Edits to a minibinder against RNF181

The target is the E3 ubiquitin-protein ligase RNF181 from Protostomia.

Target sequence: MTDYFQEMGWRPLGEGEQPDHLLHFARLLRDFNMFEELNGQKLPPPASKEVVENLPNHTISEDGTQCPVCLKPHEKGEEGKKLPCNHVYHVDCIIPWLKKTNSCPLCRFELKTDDEDYEAYRKEKIRAKQREAELELLHDSMFS

Starting binder sequence: SELRRLIRELERLARQAPEPGAREFIEFVIRILRRADRDRGMSADDRAFYIMIGRAGVGHFRAWIEVDRARRAAAAHQ

Predicted structure:
């Protein structure tokens, strides 16, 4: 948490500090290496072409929700896009995002990519989490 | 063009921002969009990306200004 803010000269918000909006947008720009002070760290690659083209449409059934990218509210009857993590976005917000990097802007859930080296890395991250969970189950079973 | 429209809106928001740090942040985004607008070789996908950045900026900076105004109004009402 604090490393992100220190890189940009930002500090974590203290109790009662306002507003999260500048911080949220700064994090978005950091994800795309838009700040001149960022070293040339590699972004995760774009989401695969197939995933982007087949991203399911989602019809907005009621007002009140905001697109997390642009903060404009969705309108009833509007067509948006729903990611596998169930977050919903305007088409014109999420498609350009996913063509640059494969993660949900809100929760960082990762979609498949067309980069074979990255896919091996991404799948290994999933397997490592599965092994950690299995080790915890083994530990718990040792009580019997 | 949509980039130029977004640049003009961000310029308006910069004039409304009460704090120098917020103004500097808005101006930084304006510089990003101006560079993109001048790039005649930019792909349609890259152009859509910068339009998305501009829309995100306008949304977040407007929200920040609204929260700041509400906070100042509440403090003055005491």

All structures here are predicted, and every effect comes from comparing modelled interfaces, with nothing measured by experiment.

1. F25L is predicted to improve binding. In the binder's second helix, the original phenylalanine lies against target L22, F25, A26, L29 and F35. Leucine keeps L22 and F35 and reaches target F5, while binder I53 loses target F32 and binder H60 loses target H24. The contacts alone do not explain the gain, though a smaller, more flexible hydrophobic side chain may fit this patch more comfortably than a rigid ring. The mutant becomes the working design.

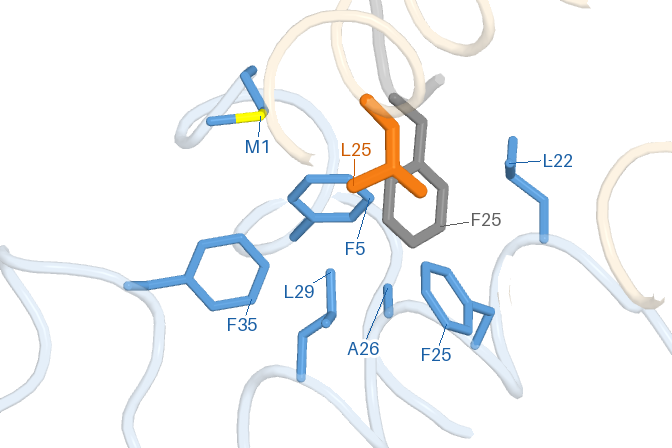
F25L, with the old side chain in gray, the new one in orange and target residues, including F5, L22, F25 and F35, in blue. In every panel, a dashed line is a polar contact in that particular model; some don't hold up in repeat predictions, and the text doesn't count them.

2. A48Y is expected to hurt binding. The alanine, in the binder's third helix, rests against target P96. Tyrosine retains that contact, extends to target I95 and hydrogen bonds to target D92, and binder H60 gains a hydrogen bond to target H24. These additions do not account for the decline. One possibility is that the ring crowds a spot where a methyl group lets the two helices lie close together. A48 is retained.

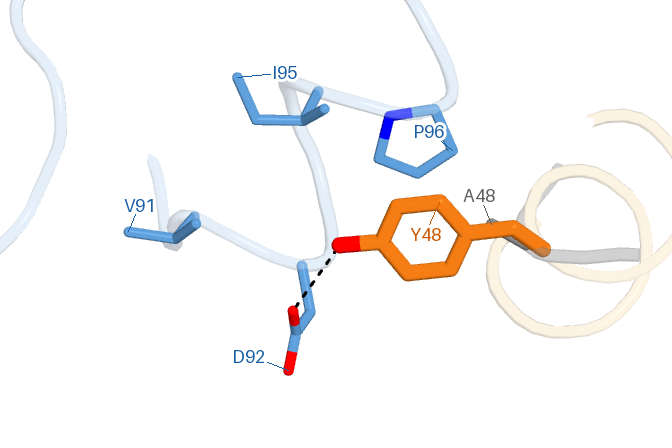
A48Y beside target D92, I95 and P96.

3. With A56T, predicted binding is greatly reduced. Both side chains touch target F25 and V69 from the binder's third helix, but the surroundings change. Binder F49 and Y50 lose target M34, and the salt bridge from binder R55 to target D92 breaks. New contacts from binder L25 to target A26 and from binder H60 to the backbone of target V69 do not compensate. The site probably has too little room for a branched side chain, so that threonine displaces the helix. The edit is discarded.

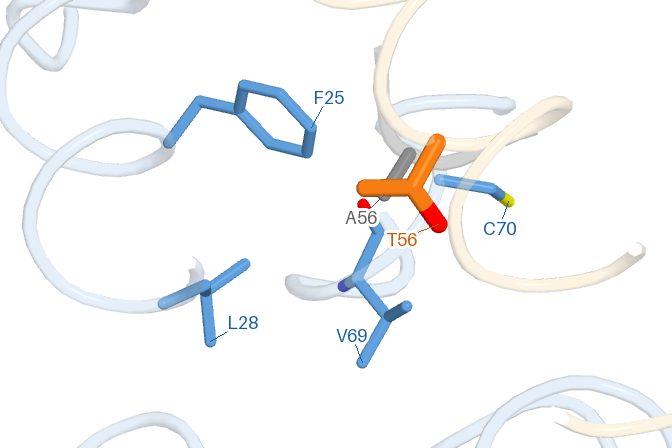
A56T with target F25, L28, V69 and C70.

4. F28Y leaves predicted binding essentially unchanged. The phenylalanine, in the binder's second helix, meets target L29, M34 and F35. Tyrosine stays against F35 and trades the other nonpolar contacts for a hydrogen bond to the M34 backbone, while binder H60 regains target H24. The exchange appears to be about even, and the working design keeps F28.

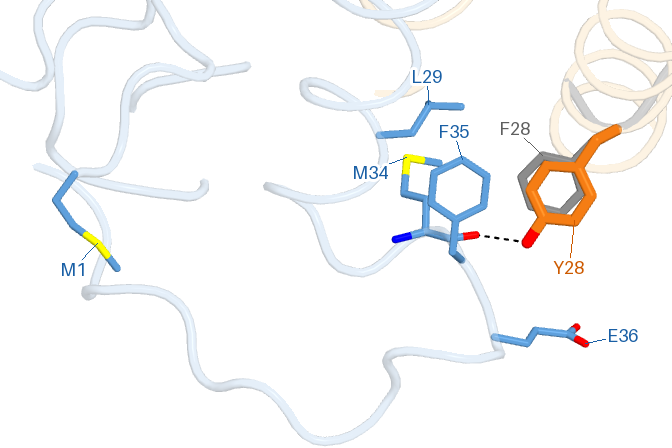
F28Y near target L29, M34 and F35.

5. The W64F mutant is predicted to bind better. Tryptophan and phenylalanine both lean on target L22 from late in the binder's third helix, so the contacts offer no clear reason. The bulky indole may simply be more than this site can accommodate easily. W64F joins F25L in the working design.

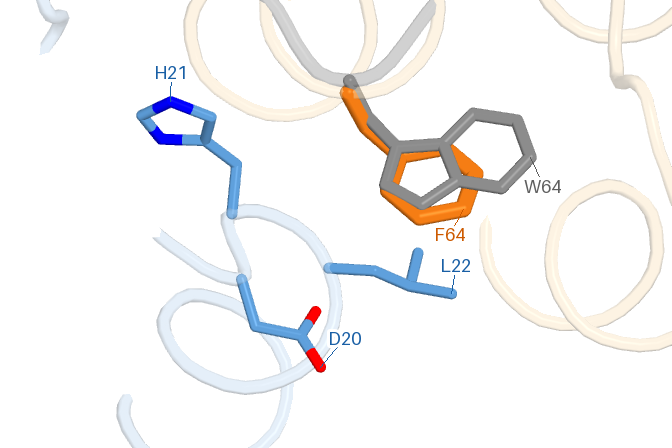
W64F next to target D20, H21 and L22.

6. F28N is predicted to diminish binding. In the working design, binder F28 touches target L29 and F35, whereas asparagine reaches only F35. A small polar amide is probably a poor cover for these hydrophobic residues, unlike tyrosine, which keeps a large nonpolar surface despite its hydroxyl. The edit is not carried forward.

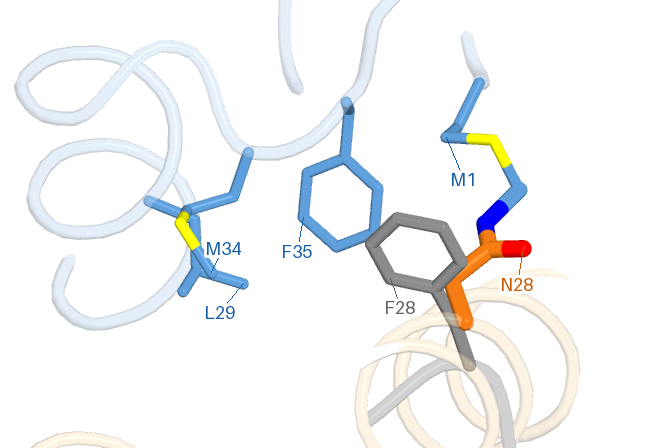
F28N with target L29, M34 and F35.

7. For R55E, the predicted loss of binding is large. The arginine, in the binder's third helix, forms a salt bridge with target D92. Glutamate pairs with target K72 instead, but this is evidently no substitute in the model. The likely cost is the lost D92 pairing, perhaps compounded by placing a negative charge near that aspartate. R55 stays.

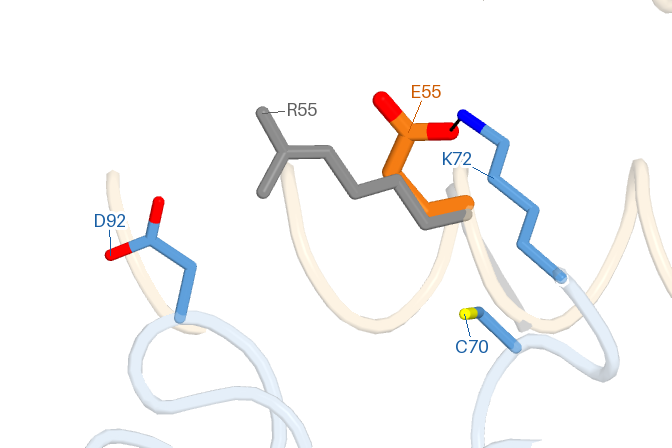
R55E with target C70, K72 and D92.

8. Restoring the starting residue with L25F is expected to hurt binding. Here binder L25 only grazes target L22, F25, A26, L29 and F35, and phenylalanine makes fuller contact with all of them but F35. However, binder A22 loses target L22 and binder F28 loses target L29. The ring may gain its own contacts by holding its neighbors away from the target. Leucine remains in the working design.

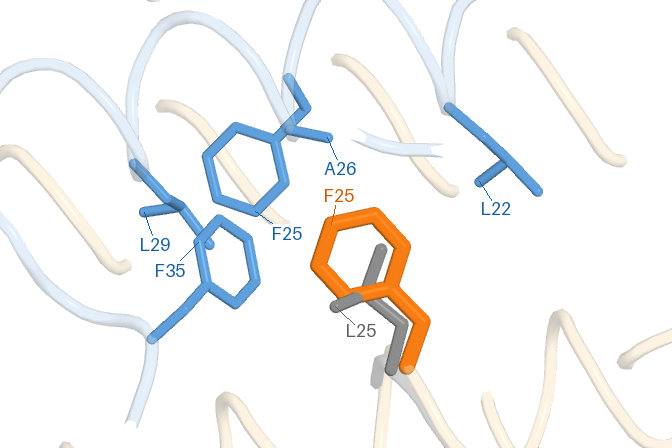
L25F among target L22, F25, A26, L29 and F35.

9. R55Q sharply reduces predicted binding. The salt bridge to target D92 disappears, and glutamine merely brushes target C70, D92 and C93. Because a neutral residue fails as an acidic one does, charge repulsion cannot be the whole explanation for mutant 7. The long, positively charged side chain itself seems to be needed, and R55 is kept.

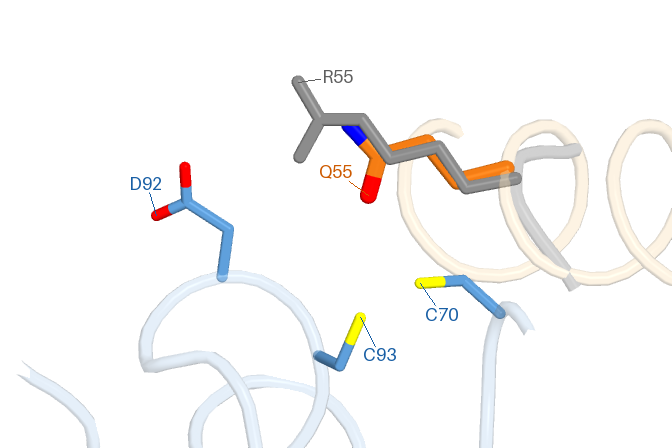
R55Q near target C70, D92 and C93.

10. The I53A mutant is predicted to bind much worse. From the binder's third helix, isoleucine presses against target L29, while alanine falls short of it and is only faintly in touch with target F25. Binder A22 also loses target L22. Binder F49 gains target P96 and binder H60 hydrogen bonds to the backbone of target V69, but neither offsets the change. Shortening the side chain probably leaves a gap in the hydrophobic center of the interface, and the edit is dropped.

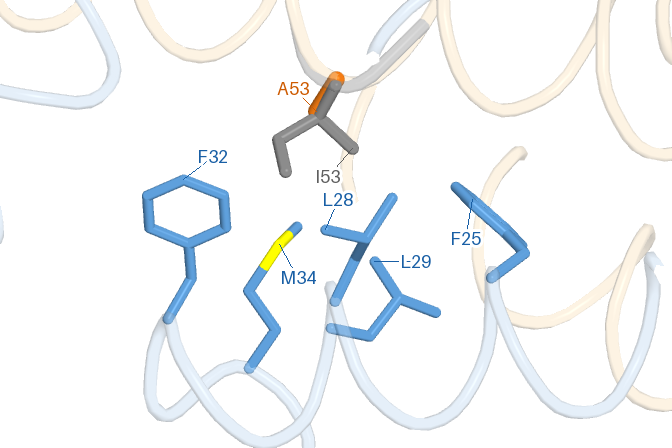
I53A facing target F25, L28, L29 and F32.

11. V29T is predicted to boost binding. Valine, in the binder's second helix, contacts target F25, and the similarly shaped threonine does the same. Although a hydroxyl replaces a methyl group, no new hydrogen bond to the target appears, so the contacts leave the gain unexplained. The working design now carries F25L+V29T+W64F.

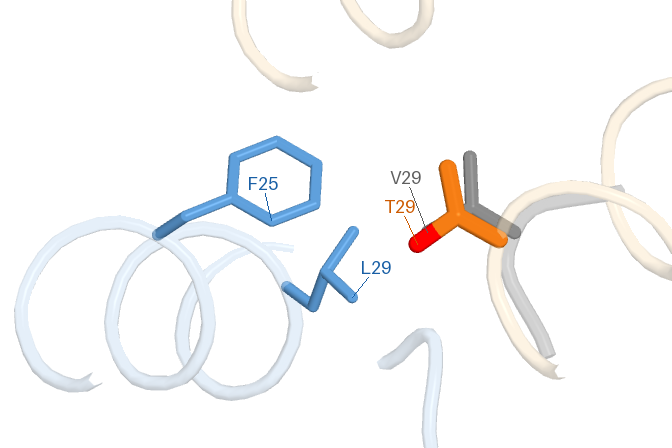
V29T beside target F25 and L29.

12. L25F, now in the presence of binder T29, again reduces predicted binding. Leucine touches target L22 and A26, and phenylalanine adds target F5, F25, L29 and F35. As in mutant 8, binder A22 loses target L22, consistent with the ring disturbing the fit around it. A wider set of contacts at one position need not make a better interface. L25 is retained.

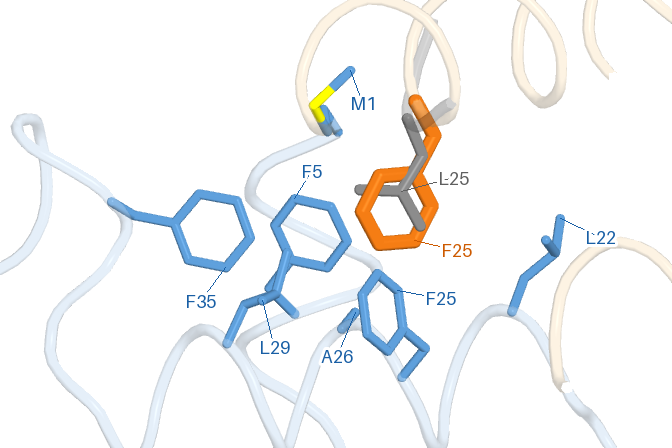
L25F with target F5, L22, F25, A26, L29 and F35.

13. F64A makes no appreciable difference to predicted binding. Alanine still reaches target L22, as phenylalanine does. An aromatic ring therefore seems dispensable here, which suggests that mutant 5 gains by shedding tryptophan more than by acquiring phenylalanine. The working design keeps F64.

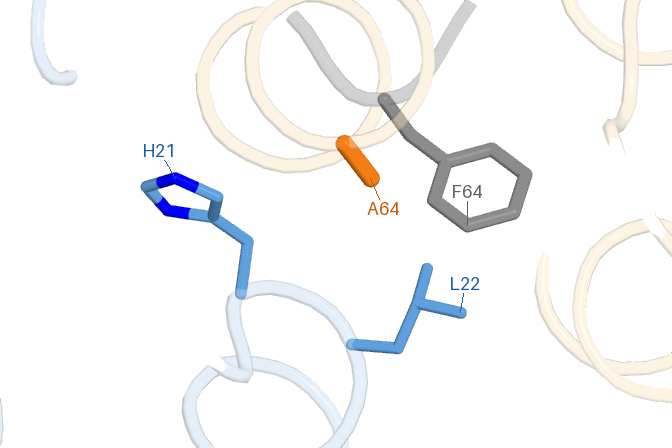
F64A next to target H21 and L22.

14. A56I is expected to hurt binding severely. Isoleucine keeps alanine's contacts with target F25 and V69 and adds target C70, but the rest of the helix is rearranged. Binder I53 moves from target L29 to target F25, binder F49 gains target W97, and binder H60 hydrogen bonds to target H21. The salt bridge between binder R55 and target D92 breaks, as it does with threonine. Since polar and nonpolar replacements both do badly, bulk or branching is the probable cause. A56 stays.

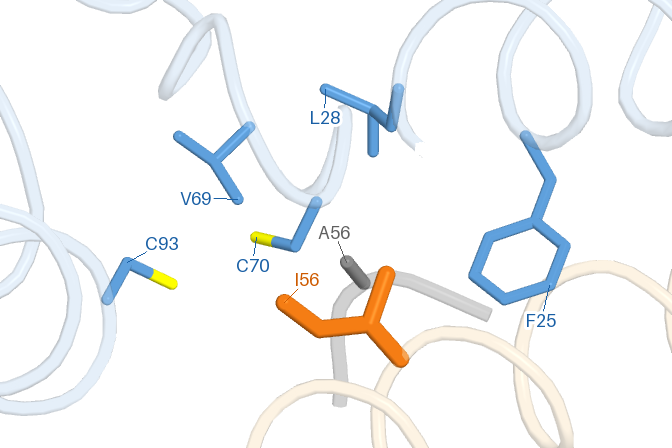
A56I with target F25, V69 and C70.

15. With F28V, predicted binding is about the same. Valine holds target F35 but gives up target L29, while binder L25 gains target F35 and binder I53 loses target L29. Asparagine also keeps only F35 yet fares worse, so nonpolar character seems to matter more at binder position 28 than size or aromaticity. The edit is not adopted.

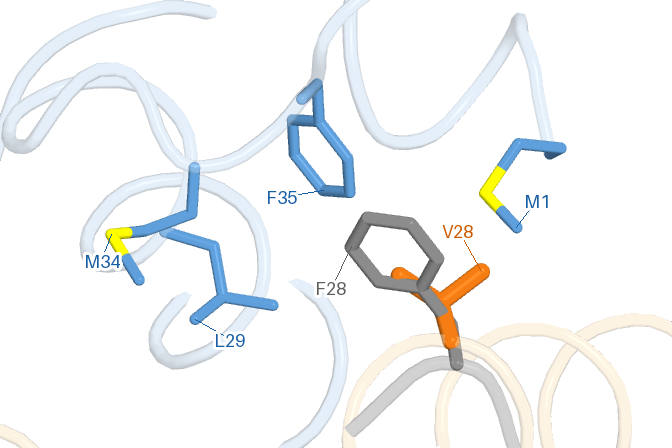
F28V near target L29, M34 and F35.

16. F49E is predicted to diminish binding strongly. The phenylalanine, in the binder's third helix, lies against target F32, M34 and K100. Glutamate keeps F32 and K100 but loses M34, and forms no salt bridge with the lysine. Binder D46 loses its salt bridge to target K100 and binder D45 loses its packing against target K99, although binder M52 and I53 gain target F32. A carboxylate is probably costly in this largely hydrophobic site and may unsettle the adjacent charge pairs. F49 is retained.

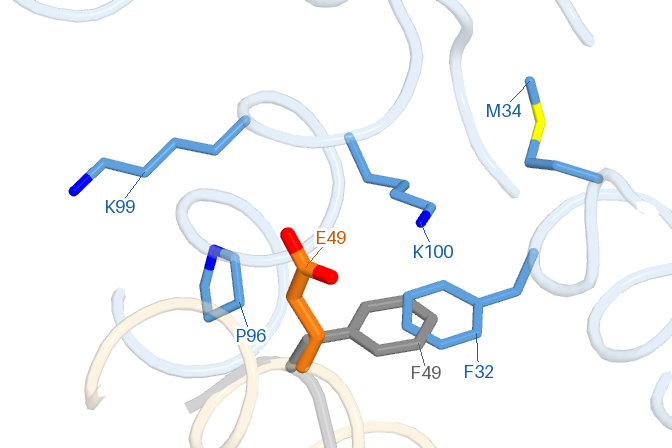
F49E with target F32, M34, K99 and K100.

The best design overall is mutant 11, F25L+V29T+W64F, which is predicted to bind far better than the starting binder and has a confidently modelled interface.

Final binder sequence: SELRRLIRELERLARQAPEPGARELIEFTIRILRRADRDRGMSADDRAFYIMIGRAGVGHFRAFIEVDRARRAAAAHQ

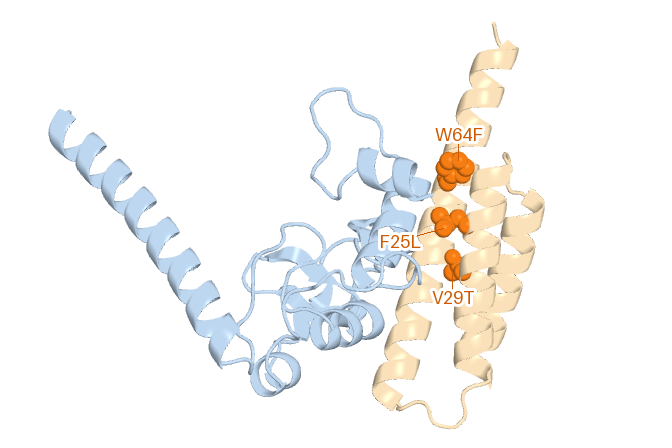
The final complex, with the target in pale blue, the binder in pale orange and the side chains that differ from the start as orange spheres.

Against this target, the predictions favor a close hydrophobic fit flanked by salt bridges, carried mainly by the binder's third helix. They call for a large nonpolar residue at binder position 49 against target F32 and M34, a substantial aliphatic one at 53 against target L29, alanine at 56 against target F25 and V69, and arginine at 55 to pair with target D92. Alanine is also preferred to tyrosine at binder position 48, beside target P96. Binder M52, H60 and F61 add packing, and binder D45 and D46 pair with target K99 and K100, but these positions are untested.

Elsewhere on the binder, the predictions favor leucine over phenylalanine at 25 and threonine over valine at 29. Position 28 accepts phenylalanine, tyrosine or valine against target F35, and position 64 does as well with alanine as with phenylalanine against target L22. The changes they most strongly disfavor are a charge at 49, a shortened side chain at 53, loss of the positive charge at 55 and branched bulk at 56. Asparagine at 28 and tryptophan at 64 are also best avoided, as is adding bulk merely to gain contacts.